Client: The target is a diguanylate cyclase from Copranaerobaculum intestinale: MFLMLDIDYFKQYNDLYGHVQGDVCIQKIANLIQKISHEENAISIRYGGEEFLVVKFSKHPFSAEAFAKKLLEAIKKEHIERSDTEQGCVSISAGLWYQKLHSIHHIEQGIKYADEALYEAKNAGRDQIVRSSCFDEMKDMSS

The starting nanobody, numbered sequentially along its chain, is: DVQLVESGGGLVQPGGSLRLSCAASESIVRFYIMAWYRQGPGEQRELVAVIFTDGRTDYADSVKGRFTISRDNAKNMVYLLMSNLRPEDTAVYYCNRPYREPWGQGTQVTVSS

Here is the predicted structure of the unmutated complex.
Amino acid sequence: MFLMLDIDYFKQYNDLYGHVQGDVCIQKIANLIQKISHEENAISIRYGGEEFLVVKFSKHPFSAEAFAKKLLEAIKKEHIERSDTEQGCVSISAGLWYQKLHSIHHIEQGIKYADEALYEAKNAGRDQIVRSSCFDEMKDMSS
Amino acid sequence: DVQLVESGGGLVQPGGSLRLSCAASESIVRFYIMAWYRQGPGEQRELVAVIFTDGRTDYADSVKGRFTISRDNAKNMVYLLMSNLRPEDTAVYYCNRPYREPWGQGTQVTVSS
Repeated sequence: MFLMLDIDYFKQYNDLYGHVQGDVCIQKIANLIQKISHEENAISIRYGGEEFLVVKFSKHPFSAEAFAKKLLEAIKKEHIERSDTEQGCVSISAGLWYQKLHSIHHIEQGIKYADEALYEAKNAGRDQIVRSSCFDEMKDMSS
Repeated sequence: DVQLVESGGGLVQPGGSLRLSCAASESIVRFYIMAWYRQGPGEQRELVAVIFTDGRTDYADSVKGRFTISRDNAKNMVYLLMSNLRPEDTAVYYCNRPYREPWGQGTQVTVSS
């Protein structure tokens, strides 16, 4: 599972509240993502300024969508106030990709597909998860 | 602007060893997945080793057991220890964060008798 996350309208948040408050916001979100990811045996990484990557490898059945929803709901429940959006609190958008992985090459593809799905989530109105429909090209190993 | 500088390449005989280094211009190594890639003549760049923020590693099958990725967060450095080198390991080696630009200049490794 690869999950790319971005804080919705974060530039506008900084414009309204300043960079010091923006850094506090990022740290709160990072801590919450890390806590939930650790509980689920996943690795959380700050991937950019306001972007995060969560990666999980599991031999057992695992609902990647339920995990991603848990993260989005937890961020809203933190209720970091902002006056410039309709819902009045900070939210995140997510791109999700998951398949069986058999080689290191799937790490690059998983990050790429999750990032592309995140872009789609932003274009679809933010505050949502988009699952990538892309499949790993296992066909390169089959004739 | 993050800049990545690879070093430690050179000419080595088959069965030899080299240690590659990657210096990042900012304190970023502890916060990111870091990786080594290589690109042989006329080939596409391929991922050969990865190290996660919690210390877990993974390798391409072609180098597993011969290459070891590591990092030093205090020095902001990533390393690739290459042992039992083969002619097919000849390539320009790059470090980067997966799915990120820009790329460094790379360091040439040539394995030849």

Consultant: All structures and binding effects here are computational predictions, with none measured in a laboratory.

Client: What does R to F at position 100, in the nanobody's CDR3, do?

Consultant: It ranks far worse than the starting design, which remains the current lead. R100 packs against the target's Y47, hydrogen bonds to its backbone and forms a salt bridge with the target's E51. The mutant has no reliable pose, possibly because phenylalanine can make neither polar interaction.

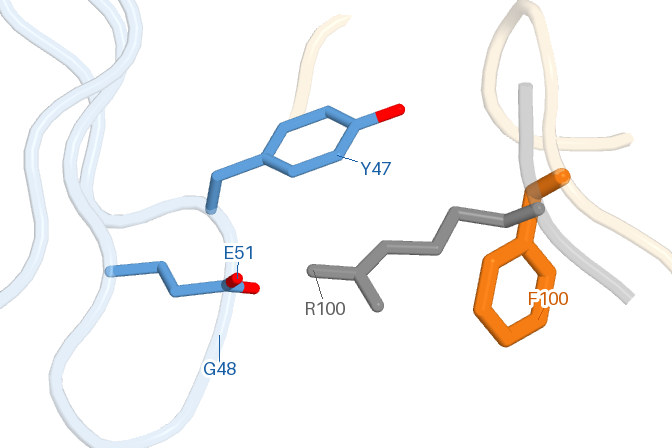
R to F at position 100 near Y47, G48 and E51, with the old side chain gray, the new one orange and target residues blue. Throughout, dashed lines are the polar contacts of just the one model drawn; the text goes by what most predictions agree on, which may be fewer bonds.

Client: What about D to E at position 58 in CDR2, with Y to L at 99 in CDR3?

Consultant: This mutant is predicted to bind better and becomes the current lead. The longer E58 touches the target's I107 instead of I104. Y99 has a backbone hydrogen bond to the target's E108 and lies against I111, K112 and D115, while L99 packs against E108, I111 and K112. The nanobody's framework residue L47 also gains contact with E108. Leucine may fit this helix more snugly, but either mutation could explain the gain.

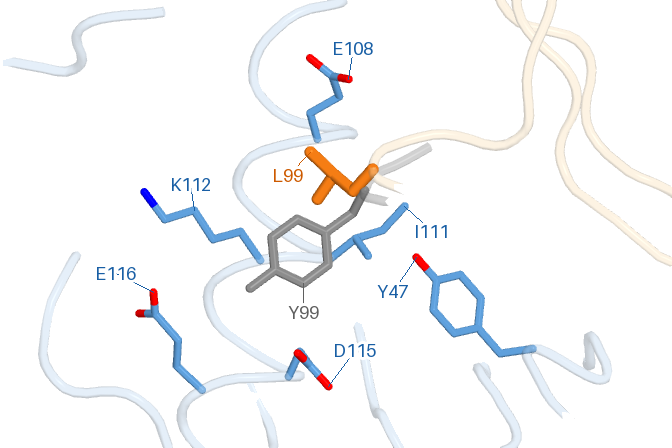
Y to L at position 99, near the target's E108, I111, K112 and D115.

Client: And R to E at position 56, in CDR2?

Consultant: The predicted effect is negative. In the current lead, R56 rests against the target's F57, whereas E56 finds no lasting contact. A long, positive side chain probably suits that aromatic ring better than a shorter acid.

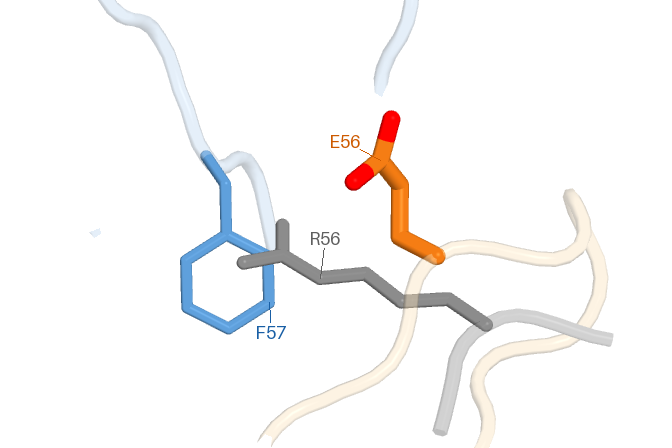
R to E at position 56, with the target's F57.

Client: Suppose we combine F to Y at position 52, D to S at 54 and L to P at 99.

Consultant: That scores far below the current lead. No dependable pose emerges to compare with the old one, where F52 sits among the target's I43, F57 and I107, D54 touches I43, and L99 meets the helix. A hydroxyl may be unwelcome in that greasy patch, or proline may distort CDR3, but the effects cannot be separated.

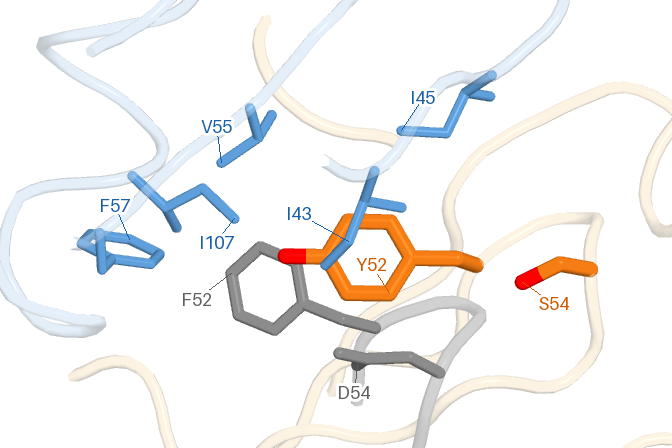
F to Y at position 52 and D to S at 54, near the target's I43, F57 and I107.

Client: How does D to N at position 54, in CDR2, fare alone?

Consultant: It ranks better and is carried forward as the current lead. Both residues pack against the target's I43, so no new contact explains it. Plausibly, a neutral amide is easier to place beside a hydrophobic side chain than a charged carboxylate.

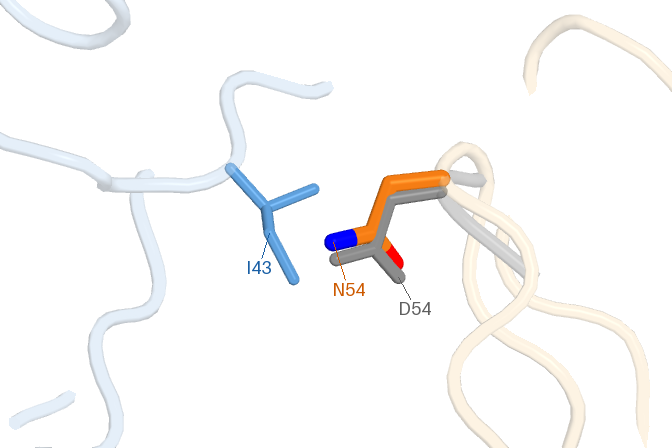
D to N at position 54, beside the target's I43.

Client: What happens with I to V at position 33 in CDR1, plus F to I at 52?

Consultant: The pair is expected to hurt badly, and its placement is uncertain. In the current lead, the nanobody's I33 covers the target's I45, and F52 reaches I43, V55, F57 and I107. Both replacements are smaller, so they may leave this hydrophobic surface underfilled.

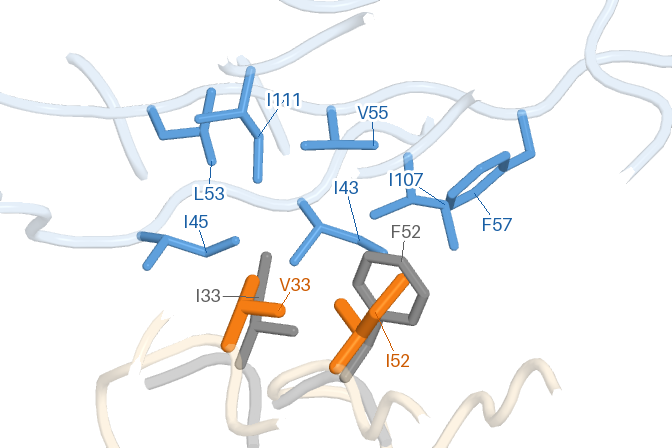
I to V at position 33 and F to I at 52, near the target's I43, I45, V55, F57 and I107.

Client: And Y to L at position 32, also in CDR1?

Consultant: It is predicted to bind worse. Y32 only grazes the target's I45, R46 and Y47. L32 packs against I43, I45 and L53, but the nanobody's I33 loses its hold on I45. The new contacts seem to come at a neighbor's expense.

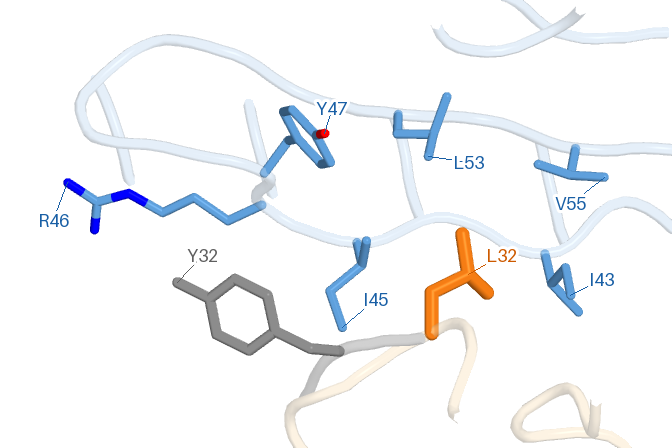
Y to L at position 32, among the target's I43, I45, R46, Y47 and L53.

Client: What of T to V at position 53 with R to S at 56, both in CDR2?

Consultant: This mutant ranks worse. V53 keeps threonine's contact with the target's I45, but S56 no longer holds F57. That echoes the glutamate result at 56, although losing the hydroxyl at 53 could also contribute.

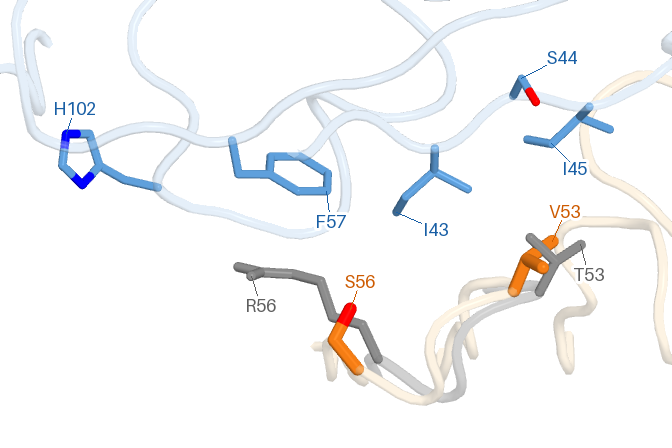
T to V at position 53 and R to S at 56, near the target's I45 and F57.

Client: How about N to H at position 54 and R to K at 100?

Consultant: Together they score below the current lead. H54 still touches the target's I43, and K100 retains both the packing on Y47 and the hydrogen bond to its backbone. The contacts leave the drop unexplained.

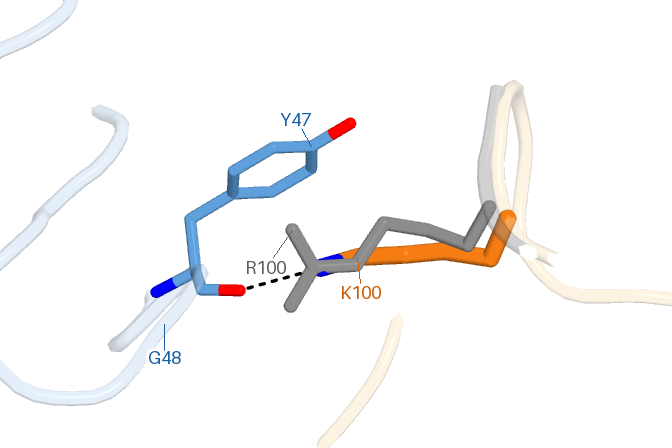
R to K at position 100, beside the target's Y47 and G48.

Client: Take Y to F at position 59 in CDR2, with P to I at 98 and R to H at 100 in CDR3.

Consultant: The predicted effect is about neutral, so the current lead stays. Either ring at 59 just brushes the target's I104, and H100 preserves the interactions with Y47. I98 trades proline's backbone hydrogen bond to Y47 for packing against E108 and I111, while the nanobody's V50 loses I107. Gains and losses may cancel.

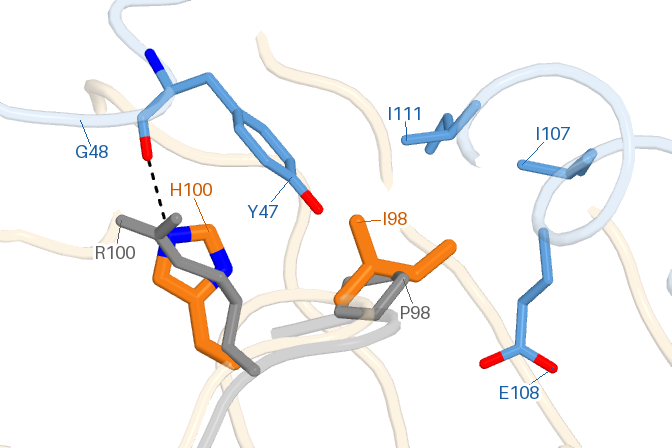
P to I at position 98 and R to H at 100, near the target's Y47, E108 and I111.

Client: What about Y to F at position 32 with T to S at 53?

Consultant: It ranks about level with the current lead and is not kept. F32 sits more firmly against the target's R46 and Y47 than tyrosine does. S53 gives up packing on I45 and hydrogen bonds to the backbone of S44, apparently an even exchange overall.

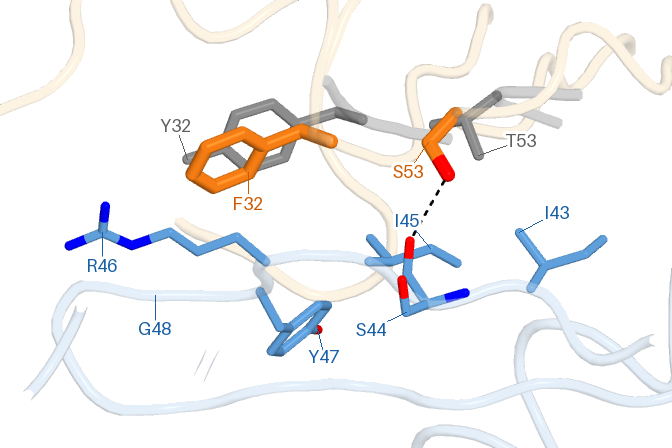
Y to F at position 32 and T to S at 53, along the target's S44, I45, R46 and Y47.

Client: And within CDR2, V to N at position 50, F to Y at 52 and Y to H at 59?

Consultant: The predicted effect is strongly negative, with no trustworthy pose. V50 normally packs against the target's I104 and I107, adjoining the patch under F52, while Y59 is peripheral. Adding polar groups over these hydrophobic residues is a likely cause, though no mutation is isolated.

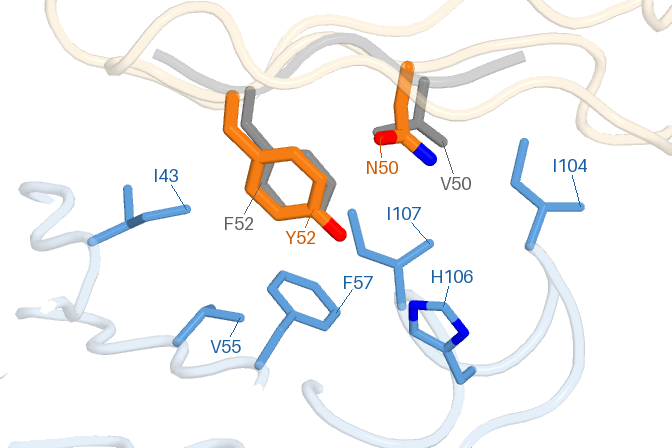
V to N at position 50 and F to Y at 52, near the target's I43, F57, I104 and I107.

Client: What comes of F to H at position 31 in CDR1, E to N at 58 and R to Y at 100?

Consultant: They are expected to hurt. H31, like F31, only skims the target's I45 and R46. N58 adds I104 to the I107 contact, and Y100 keeps the packing and hydrogen bond with Y47. Nothing in these contacts accounts for the decline.

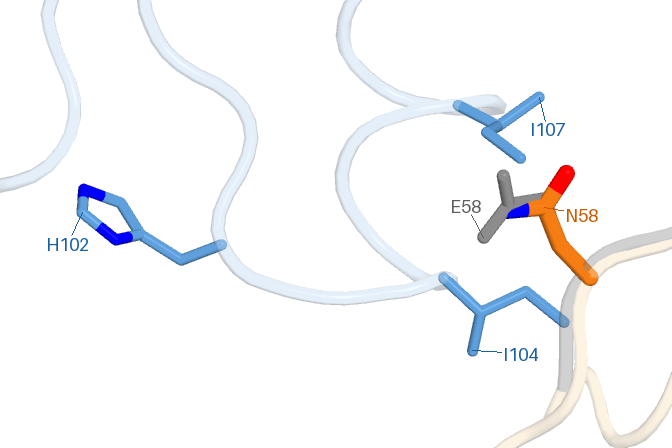
E to N at position 58, near the target's H102, I104 and I107.

Client: Consider I to L at position 33, Y to F at 59 and R to H at 100.

Consultant: This mutant scores above the current lead and replaces it. L33 still covers the target's I45, F59 stays at the fringe near I104, and H100 keeps the interactions with Y47. Elsewhere, the nanobody's F31 now packs against R46, F52 reaches I45, and T53 hydrogen bonds to the backbone of S44. Leucine may let the loops settle against this strand, since the other two mutations bring no gain alongside I98, but it is never tested alone.

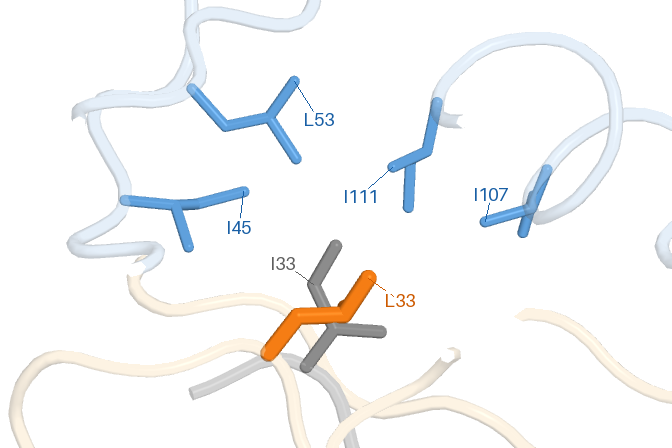
I to L at position 33, near the target's I45, L53, I107 and I111.

Client: What about F to I at position 52, N to T at 54 and L to W at 99?

Consultant: It is predicted to bind far worse, and no convincing pose forms. The current lead has F52 in the hydrophobic patch, N54 on the target's I43, and L99 against E108, I111 and K112. Isoleucine may underfill the patch, or tryptophan may crowd the helix.

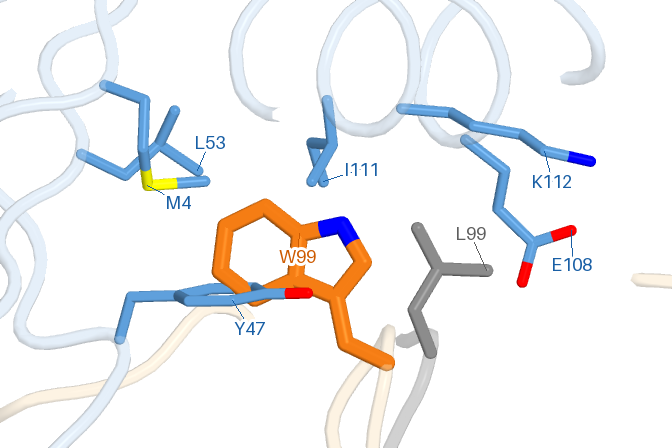
L to W at position 99, laid onto the earlier design's pose, near the target's E108, I111 and K112.

Client: And T to F at position 53?

Consultant: That ranks far worse. T53 packs against the target's I45 and hydrogen bonds to the backbone of S44, whereas F53 keeps no stable contact. The nanobody's H100 also loses its hydrogen bond to the Y47 backbone, although P98 gains one. The ring is probably too bulky to lie along this strand.

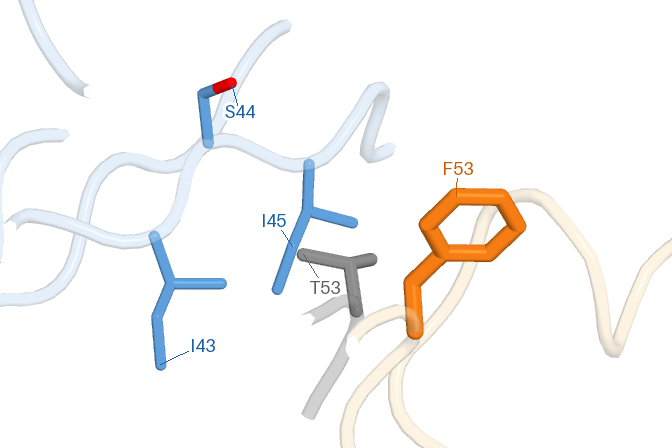
T to F at position 53, beside the target's I43, S44 and I45.

Client: Which design comes out best overall?

Consultant: The one carrying I to L at position 33, D to N at 54, D to E at 58, Y to F at 59, Y to L at 99 and R to H at 100. It ranks far better than the start, with a confidently predicted interface: DVQLVESGGGLVQPGGSLRLSCAASESIVRFYLMAWYRQGPGEQRELVAVIFTNGRTEFADSVKGRFTISRDNAKNMVYLLMSNLRPEDTAVYYCNRPLHEPWGQGTQVTVSS

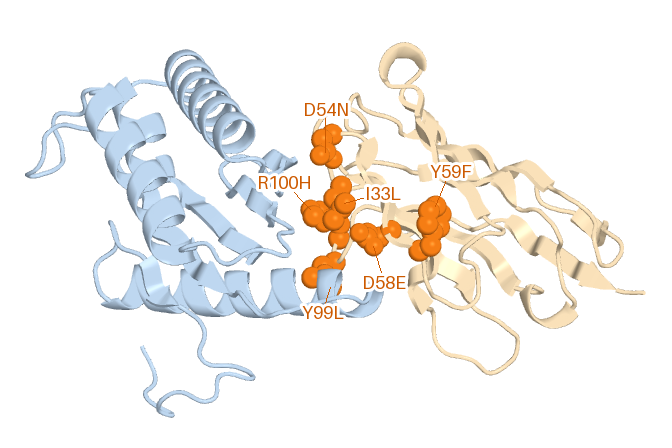
The final complex, with the target pale blue, the nanobody pale orange and side chains that differ from the start as orange spheres.

Client: So what does this target want from a binder?

Consultant: The predictions favor hydrophobic cover for the target's I43, I45, V55, F57, I104 and I107, supplied by the nanobody's L33, V50 and F52. Every mutant replacing F52 ranks far worse, though each also carries other mutations. Around that core, they favor a small side chain at 53, ideally with a hydroxyl for the target's S44 backbone, neutral asparagine at 54, and arginine at 56 against F57.

On the target's helices, the favored design places E58 against I107 and L99 against E108, I111 and K112, while framework Y37 hydrogen bonds to E108. Near the target's R46 and Y47, it keeps aromatic rings at 31 and 32, and a hydrogen bond donor such as histidine or arginine at 100.

The predictions argue against phenylalanine at 53 or 100, leucine at 32 and glutamate at 56, and, less directly, against smaller or more polar residues in the hydrophobic core.